# Designing a nanobody against an XRE-family helix-turn-helix domain

The target is the XRE-family helix-turn-helix domain of a DNA-binding transcriptional regulator from Gammaproteobacteria.

Target sequence: MTAEQFKKARLVLGYDQKQMGAALGWAGDRQVSKLETGKGNITVQTALAVECLLRRVGDDVGWLSDEVDL

Starting nanobody, numbered sequentially along the chain: QVQLVESGGALVQPGGSLRLSCAASGFTLSDKVVRWYRQAPGKEREWVAGMNSEGNFRSYEDSVKGRFTISRDDARNTVYLQMNSLKPEDTAVYYCNVGHLYSYWGQGTQVTVSS

Here is the predicted structure of the unmutated complex.
């Protein structure tokens, strides 16, 4: 999952960075900001959590990278 | 009974405008995330626009930025998509989507942009 894909996921979910952080179990928006600017590592666990959130709102997730193929 | 009903789809010429409506019944929109998706024939359904529950955060797919505007009228329990400068590639069935934990979909409304 790229930084651009992570940001698009947040936009599709209708979240600001604080709401995205809360949805992922984080204390605030700092980790979200780091991931979206390419200053952090998007772990496999984070990518799977984001995909789960997208699928729950009915997104087909065809635009996601195959890098999280399990 | 929860229901979303889209309307306003039509045949228009390139450069034209349409306003789509999505009326909700059986629940209130005022605390929900609202989205528009579209599906062209033979393609996967794709996200077009979204608005958070507070209505202070709006987002758009890159190809529609500056042309499409999502809005809502909580008093009428309705979501809108204003579509300007329409192009043939905007031809699709447009779907309203609402919710976080449960997503509700409308039946879709057909938009055709053709000369």

All structures and binding effects described here come from computation, not from experiment.

## Step 1: G99->R and S103->L

With G99->R and S103->L, both in CDR3, the nanobody is predicted to bind far worse. Originally, G99 grazes target V57, while S103 rests against that valine and hydrogen-bonds to its backbone. The variant cannot be placed reliably, so its contacts are unknown. Both new side chains are larger, and leucine lacks serine's hydroxyl, so crowding or a lost hydrogen bond could be responsible. The starting design remains the current lead.

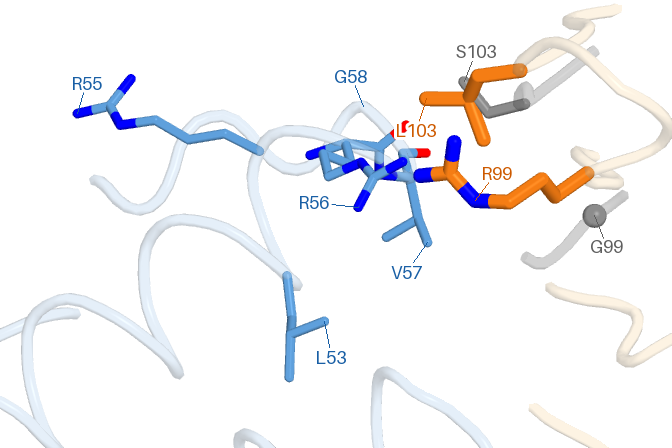
G99->R and S103->L overlaid on the earlier pose near target R56, V57 and G58, with old side chains gray, new ones orange and target residues blue. Dashes in these pictures mark polar contacts in a single prediction; the description keeps to bonds found in a majority of the models.

## Step 2: G55->N and L101->Y

The modelled interface improves with G55->N in CDR2 and L101->Y in CDR3. Binder G55 has no lasting contact, whereas the asparagine amide hydrogen-bonds to target Q19. Leucine 101 only brushes target R56, but tyrosine lies against it, as flat rings often do with arginine. Binder N52 also gains contact with target G14, including a backbone hydrogen bond. Either mutation could contribute, and both enter the current lead.

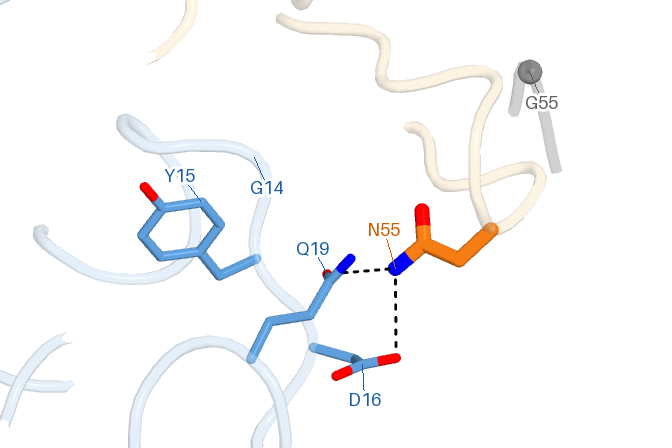
G55->N near target G14, Y15, D16 and Q19, with the old binder overlaid on the new pose.

## Step 3: S53->T and R58->E

The CDR2 pair S53->T and R58->E is predicted to be beneficial. Neither position makes sustained contact with the target before or after, although binder F57 now reaches target D16. The added methyl group or the charge reversal may adjust the loop, but the contacts do not establish a cause. Both mutations are carried forward.

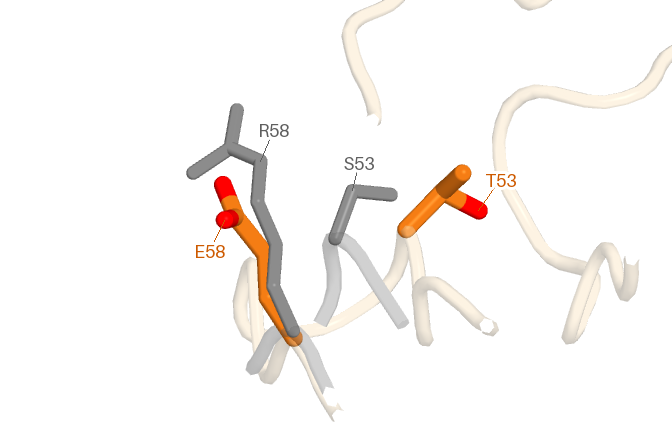
S53->T and R58->E, with no target residue near enough to appear.

## Step 4: R35->F and S103->Y

Combining R35->F in CDR1 with S103->Y in CDR3 is predicted to be strongly deleterious. In the current lead, binder R35 hydrogen-bonds to the backbone of target V12 and L13 and lies against target V12 and V57. Binder S103 also touches V57. No dependable pose emerges for the variant. Phenylalanine cannot donate arginine's hydrogen bonds, and tyrosine may be too bulky at 103. The pair is discarded.

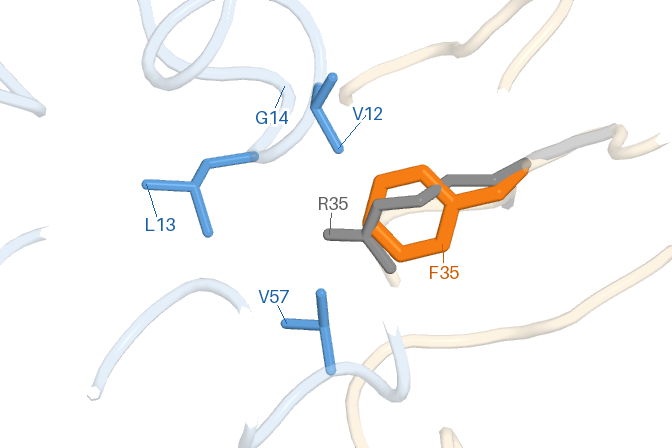
R35->F overlaid on the earlier pose beside target V12, L13, G14 and V57.

## Step 5: R35->L and N97->V

With R35->L and the CDR3 mutation N97->V, the modelled interface deteriorates sharply. Leucine keeps the contact with target V57 but loses arginine's hydrogen bonds to V12 and L13. Binder N97 hydrogen-bonds to the V57 backbone, whereas valine scarcely reaches that residue. The likely lesson is that hydrophobic target residues can still need polar partners, because their backbone is part of the site. The current lead stands.

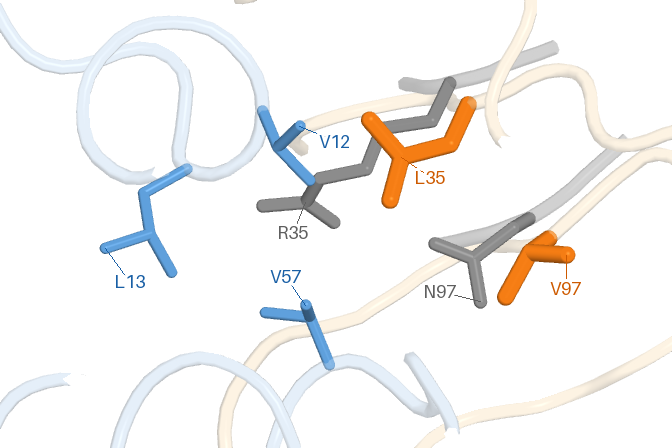
R35->L and N97->V beside target V12, L13 and V57.

## Step 6: R35->N and N52->S

A variant carrying R35->N and, in CDR2, N52->S is predicted to bind much worse. The original residues hydrogen-bond to a continuous stretch of target backbone, R35 at V12 and L13 and N52 at G14. The variant's placement is too uncertain to read new contacts. Both replacements are polar but shorter, which suggests that reach matters as well as polarity. Neither is kept.

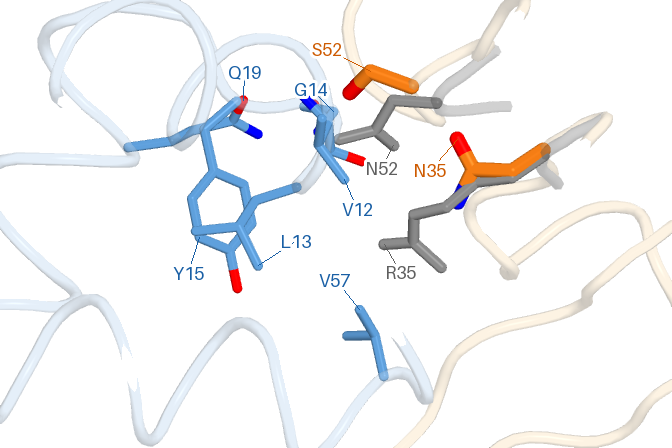
R35->N and N52->S overlaid on the earlier pose near target V12, L13, G14 and V57.

## Step 7: R35->I and Y102->L

R35->I together with Y102->L in CDR3 is predicted to be highly deleterious, and the model finds no trustworthy binding arrangement. Isoleucine has no donor for the target backbone at V12 and L13. Binder Y102 only skims target R56 in the current lead, so losing arginine is the likelier cause, though the pair cannot be separated. The current lead is unchanged.

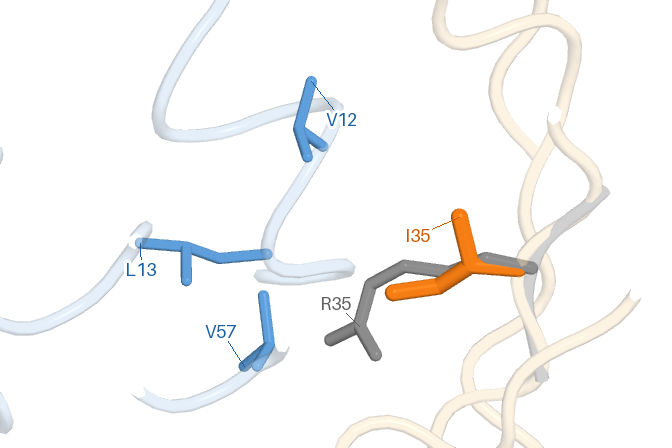
R35->I overlaid on the earlier pose next to target V12, L13 and V57.

## Step 8: V33->L and S59->Y

The modelled interface deteriorates greatly on making V33->L in CDR1 and S59->Y in CDR2. Binder V33 lightly brushes target L13 and G14, while leucine presses against G14 and Y15. Tyrosine 59 keeps serine's contact with target L11 and adds G14, but hydrogen-bonds to the backbone of Y15 instead of L11.

Hydrogen bonds also appear from binder N52 to target Q19 and from binder S103 to the target V57 backbone. However, binder F57 loses its hold on target L11, G14 and Y15. The larger side chains seem to displace a useful aromatic contact, and both are rejected.

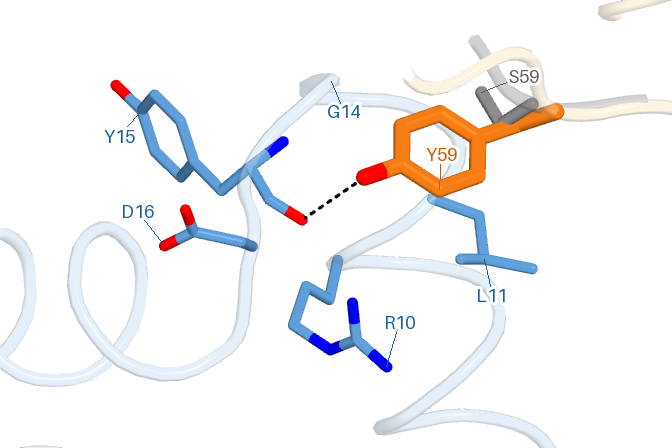
S59->Y near target R10, L11, G14, Y15 and D16.

## Step 9: N55->G and Y101->L

N55->G and Y101->L, which reverse step 2, give a design predicted to bind far worse. Glycine cannot keep the side-chain hydrogen bond to target Q19, and leucine retains only a slight touch on target R56. Binder N52 also loses its bond to the target G14 backbone. Binder S103 regains its bond to the target V57 backbone, evidently without making up the loss. The current lead keeps N55 and Y101.

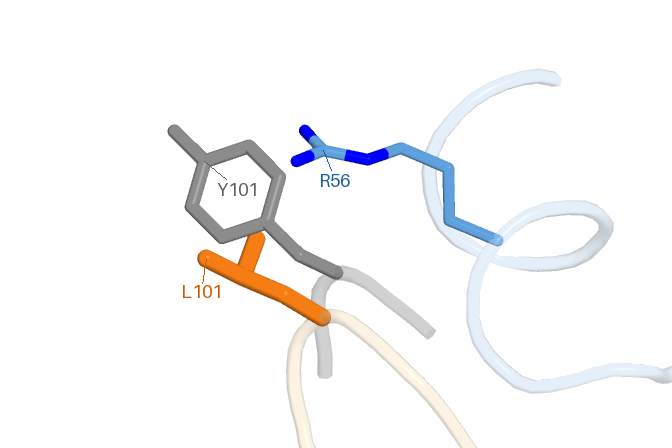
Y101->L beside target R56.

## Step 10: R35->G and Y101->N

The mutations R35->G and Y101->N are predicted to be severely deleterious. Glycine gives up arginine's contacts with target V12, L13 and V57, and asparagine 101 no longer engages target R56. Binder N97 and S103 also lose their contacts with V57. This wider loss suggests that R35 may help seat CDR3, although the change at 101 could contribute. Both are dropped.

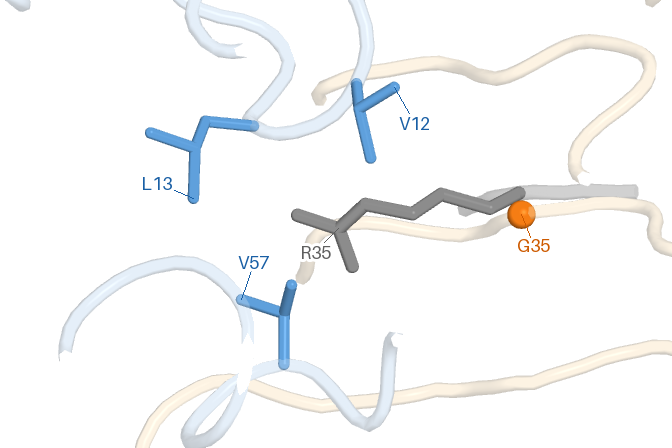
R35->G near target V12, L13 and V57.

## Step 11: D31->S and Y101->E

D31->S in CDR1 combined with Y101->E is predicted to be about neutral. Binder position 31 stays clear of the target with either residue. Glutamate 101 loses the tyrosine's contact with target R56 and forms no stable salt bridge, despite its opposite charge. Unless S31 compensates, the ring at 101 seems dispensable, which points toward position 55 in steps 2 and 9. The current lead stays as it is.

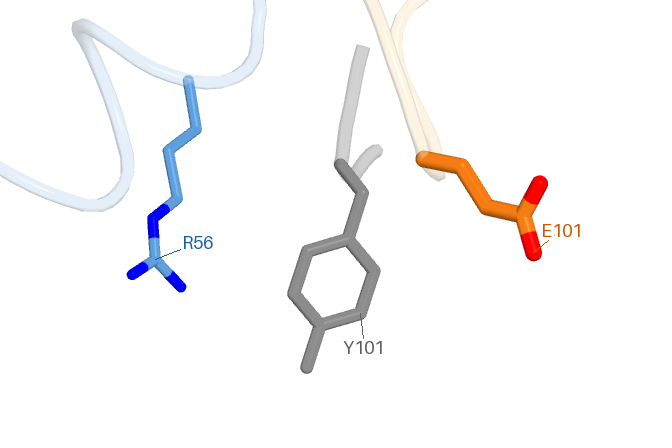
Y101->E beside target R56.

## Step 12: V34->L and N55->G

With V34->L in CDR1 and N55->G, the nanobody is predicted to bind much worse. Neither valine nor leucine at 34 holds a target contact. Glycine again loses the bond to target Q19, binder N52 loses its bond to target G14, and binder F57 leaves target G14 and Y15.

New contacts from binder V33, Y102 and S103 to target G14, R56 and V57, respectively, do not rescue the variant. Since Y101 is retained here, the result strengthens the inference that N55 supports the CDR2 contacts. The pair is not adopted.

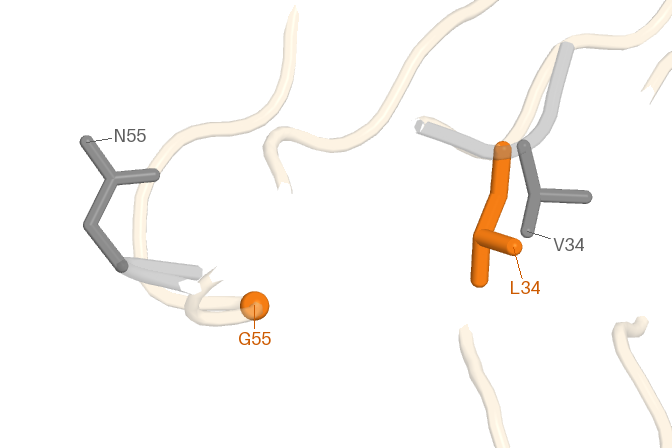
N55->G and V34->L, with the old binder overlaid on the new pose and no target residue close enough to show.

## Step 13: D31->S and N52->D

The modelled interface deteriorates markedly with D31->S and N52->D. Binder position 31 again makes no lasting contact. Asparagine 52 hydrogen-bonds to the target G14 backbone, while aspartate forms a salt bridge with target R10 in a different binding pose. Aspartate lacks the amide donor that can serve a backbone carbonyl. Because D31->S appears tolerated in step 11, N52->D is the likelier cause. The current lead is retained.

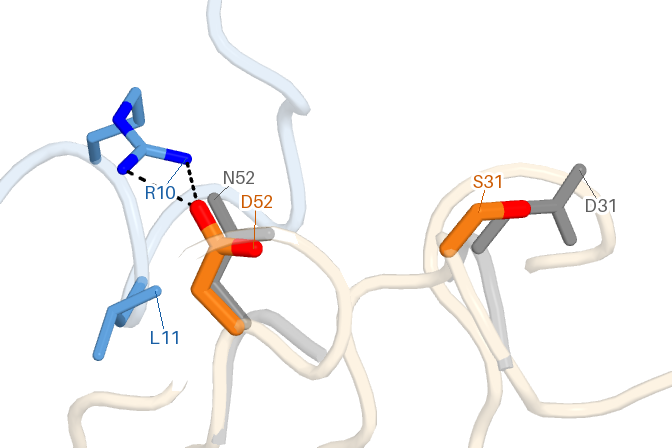
N52->D and D31->S with target R10 and L11, the old binder overlaid on the new pose.

## Step 14: R35->K and F57->I

Pairing R35->K with F57->I in CDR2 is predicted to be deleterious. Lysine still touches target V57, but hydrogen-bonds to its backbone instead of that of V12 and L13. Isoleucine keeps phenylalanine's contacts with target G14, Y15 and D16 but misses L11.

The pose shifts: binder V33 meets target V57, and binder N52 and N55 bond to the backbone of target L13 and G14, respectively. Meanwhile, binder N97 and S103 release target V57, and binder W105 leaves target G58. Charge alone may not substitute for arginine's broad, forked head, though the missing ring could also matter. Neither mutation is kept.

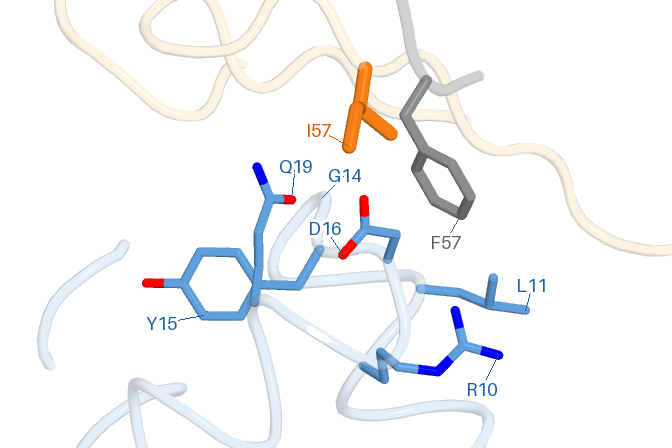
F57->I near target L11, G14, Y15 and D16.

## Step 15: D31->P and V34->M

With D31->P and V34->M, both in CDR1, the design is predicted to bind better. Neither position engages the target before or after, but binder V33 now settles against target G14. Proline may restrain the loop, and methionine may alter packing within the nanobody, though the contacts cannot confirm either idea. Both join the current lead.

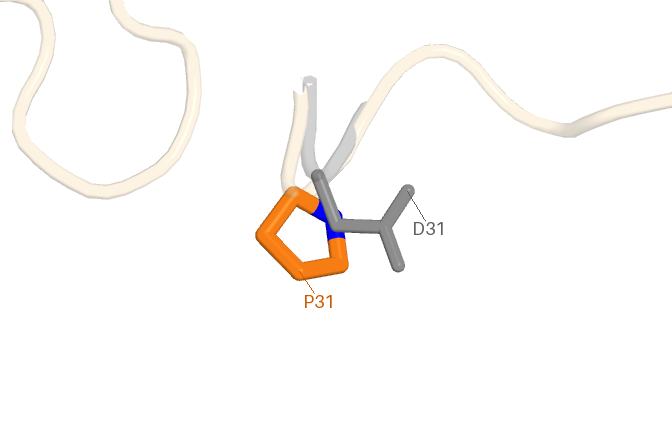
D31->P, with no target residue close enough to be drawn.

## Step 16: N52->D and N56->G

The CDR2 pair N52->D and N56->G is predicted to be strongly deleterious. Binder position 56 has no persistent target contact in either form. As in step 13, aspartate 52 exchanges the target G14 backbone bond for a salt bridge with target R10, and the nanobody binds in another pose. Seeing this with a different partner mutation further implicates the aspartate. The current lead stands.

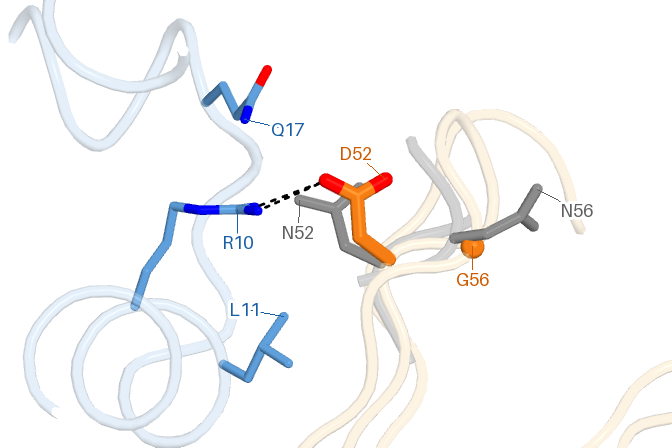
N52->D and N56->G with target R10, L11 and Q17, the old binder overlaid on the new pose.

## Step 17: N55->G and Y101->L

When N55->G and Y101->L are made in the lead that carries P31 and M34, the modelled interface deteriorates steeply. The bond to target Q19 disappears, and leucine only grazes target R56 and V57. Binder N52 loses its bond to target G14, and binder F57 leaves target G14 and Y15, although binder S103 recovers its bond to the target V57 backbone. The CDR1 changes apparently cannot stand in for these contacts, and the pair is discarded.

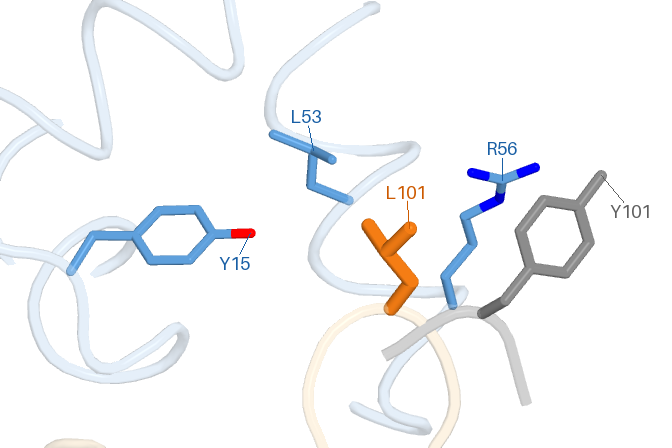
Y101->L near target Y15, L53 and R56.

## The resulting design

The best design comes from step 15 and carries D31->P, V34->M, S53->T, G55->N, R58->E and L101->Y. It is predicted to bind far better than the starting nanobody, and its interface is modelled with confidence.

Final sequence: QVQLVESGGALVQPGGSLRLSCAASGFTLSPKVMRWYRQAPGKEREWVAGMNTENNFESYEDSVKGRFTISRDDARNTVYLQMNSLKPEDTAVYYCNVGHYYSYWGQGTQVTVSS

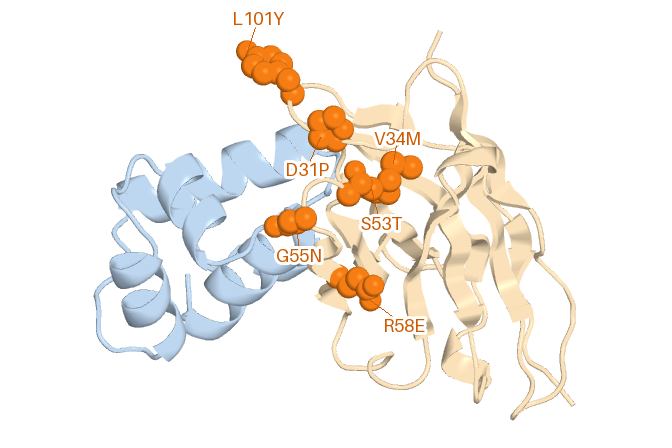
The whole final complex, with the target pale blue, the binder pale orange and side chains that differ from the start as orange spheres.

## What this target wants from a binder

The predictions favor polar side chains that reach the target's backbone. Binder R35 serves target V12 and L13, N52 serves G14, S59 serves L11, and N97 serves V57. An asparagine at binder position 55 bonds to target Q19 and appears to support the neighboring CDR2 contacts.

Around these bonds, the modelled interface relies on aromatic surfaces. Binder F57 covers target L11, G14, Y15 and D16. In the framework, W47 meets target L11 and V12, Y37 hydrogen-bonds to target D59, and W105 rests on target G58, though these positions are never varied. Binder Y101 lies against target R56 but seems replaceable.

The predictions argue against replacing binder R35, even with lysine, and against aspartate at 52 or glycine at 55. They also favor keeping the compact binder residues V33, S59, G99 and S103 over bulkier ones. Since every mutation is tested in a pair, these preferences are inferences, best supported at binder positions 35, 52 and 55.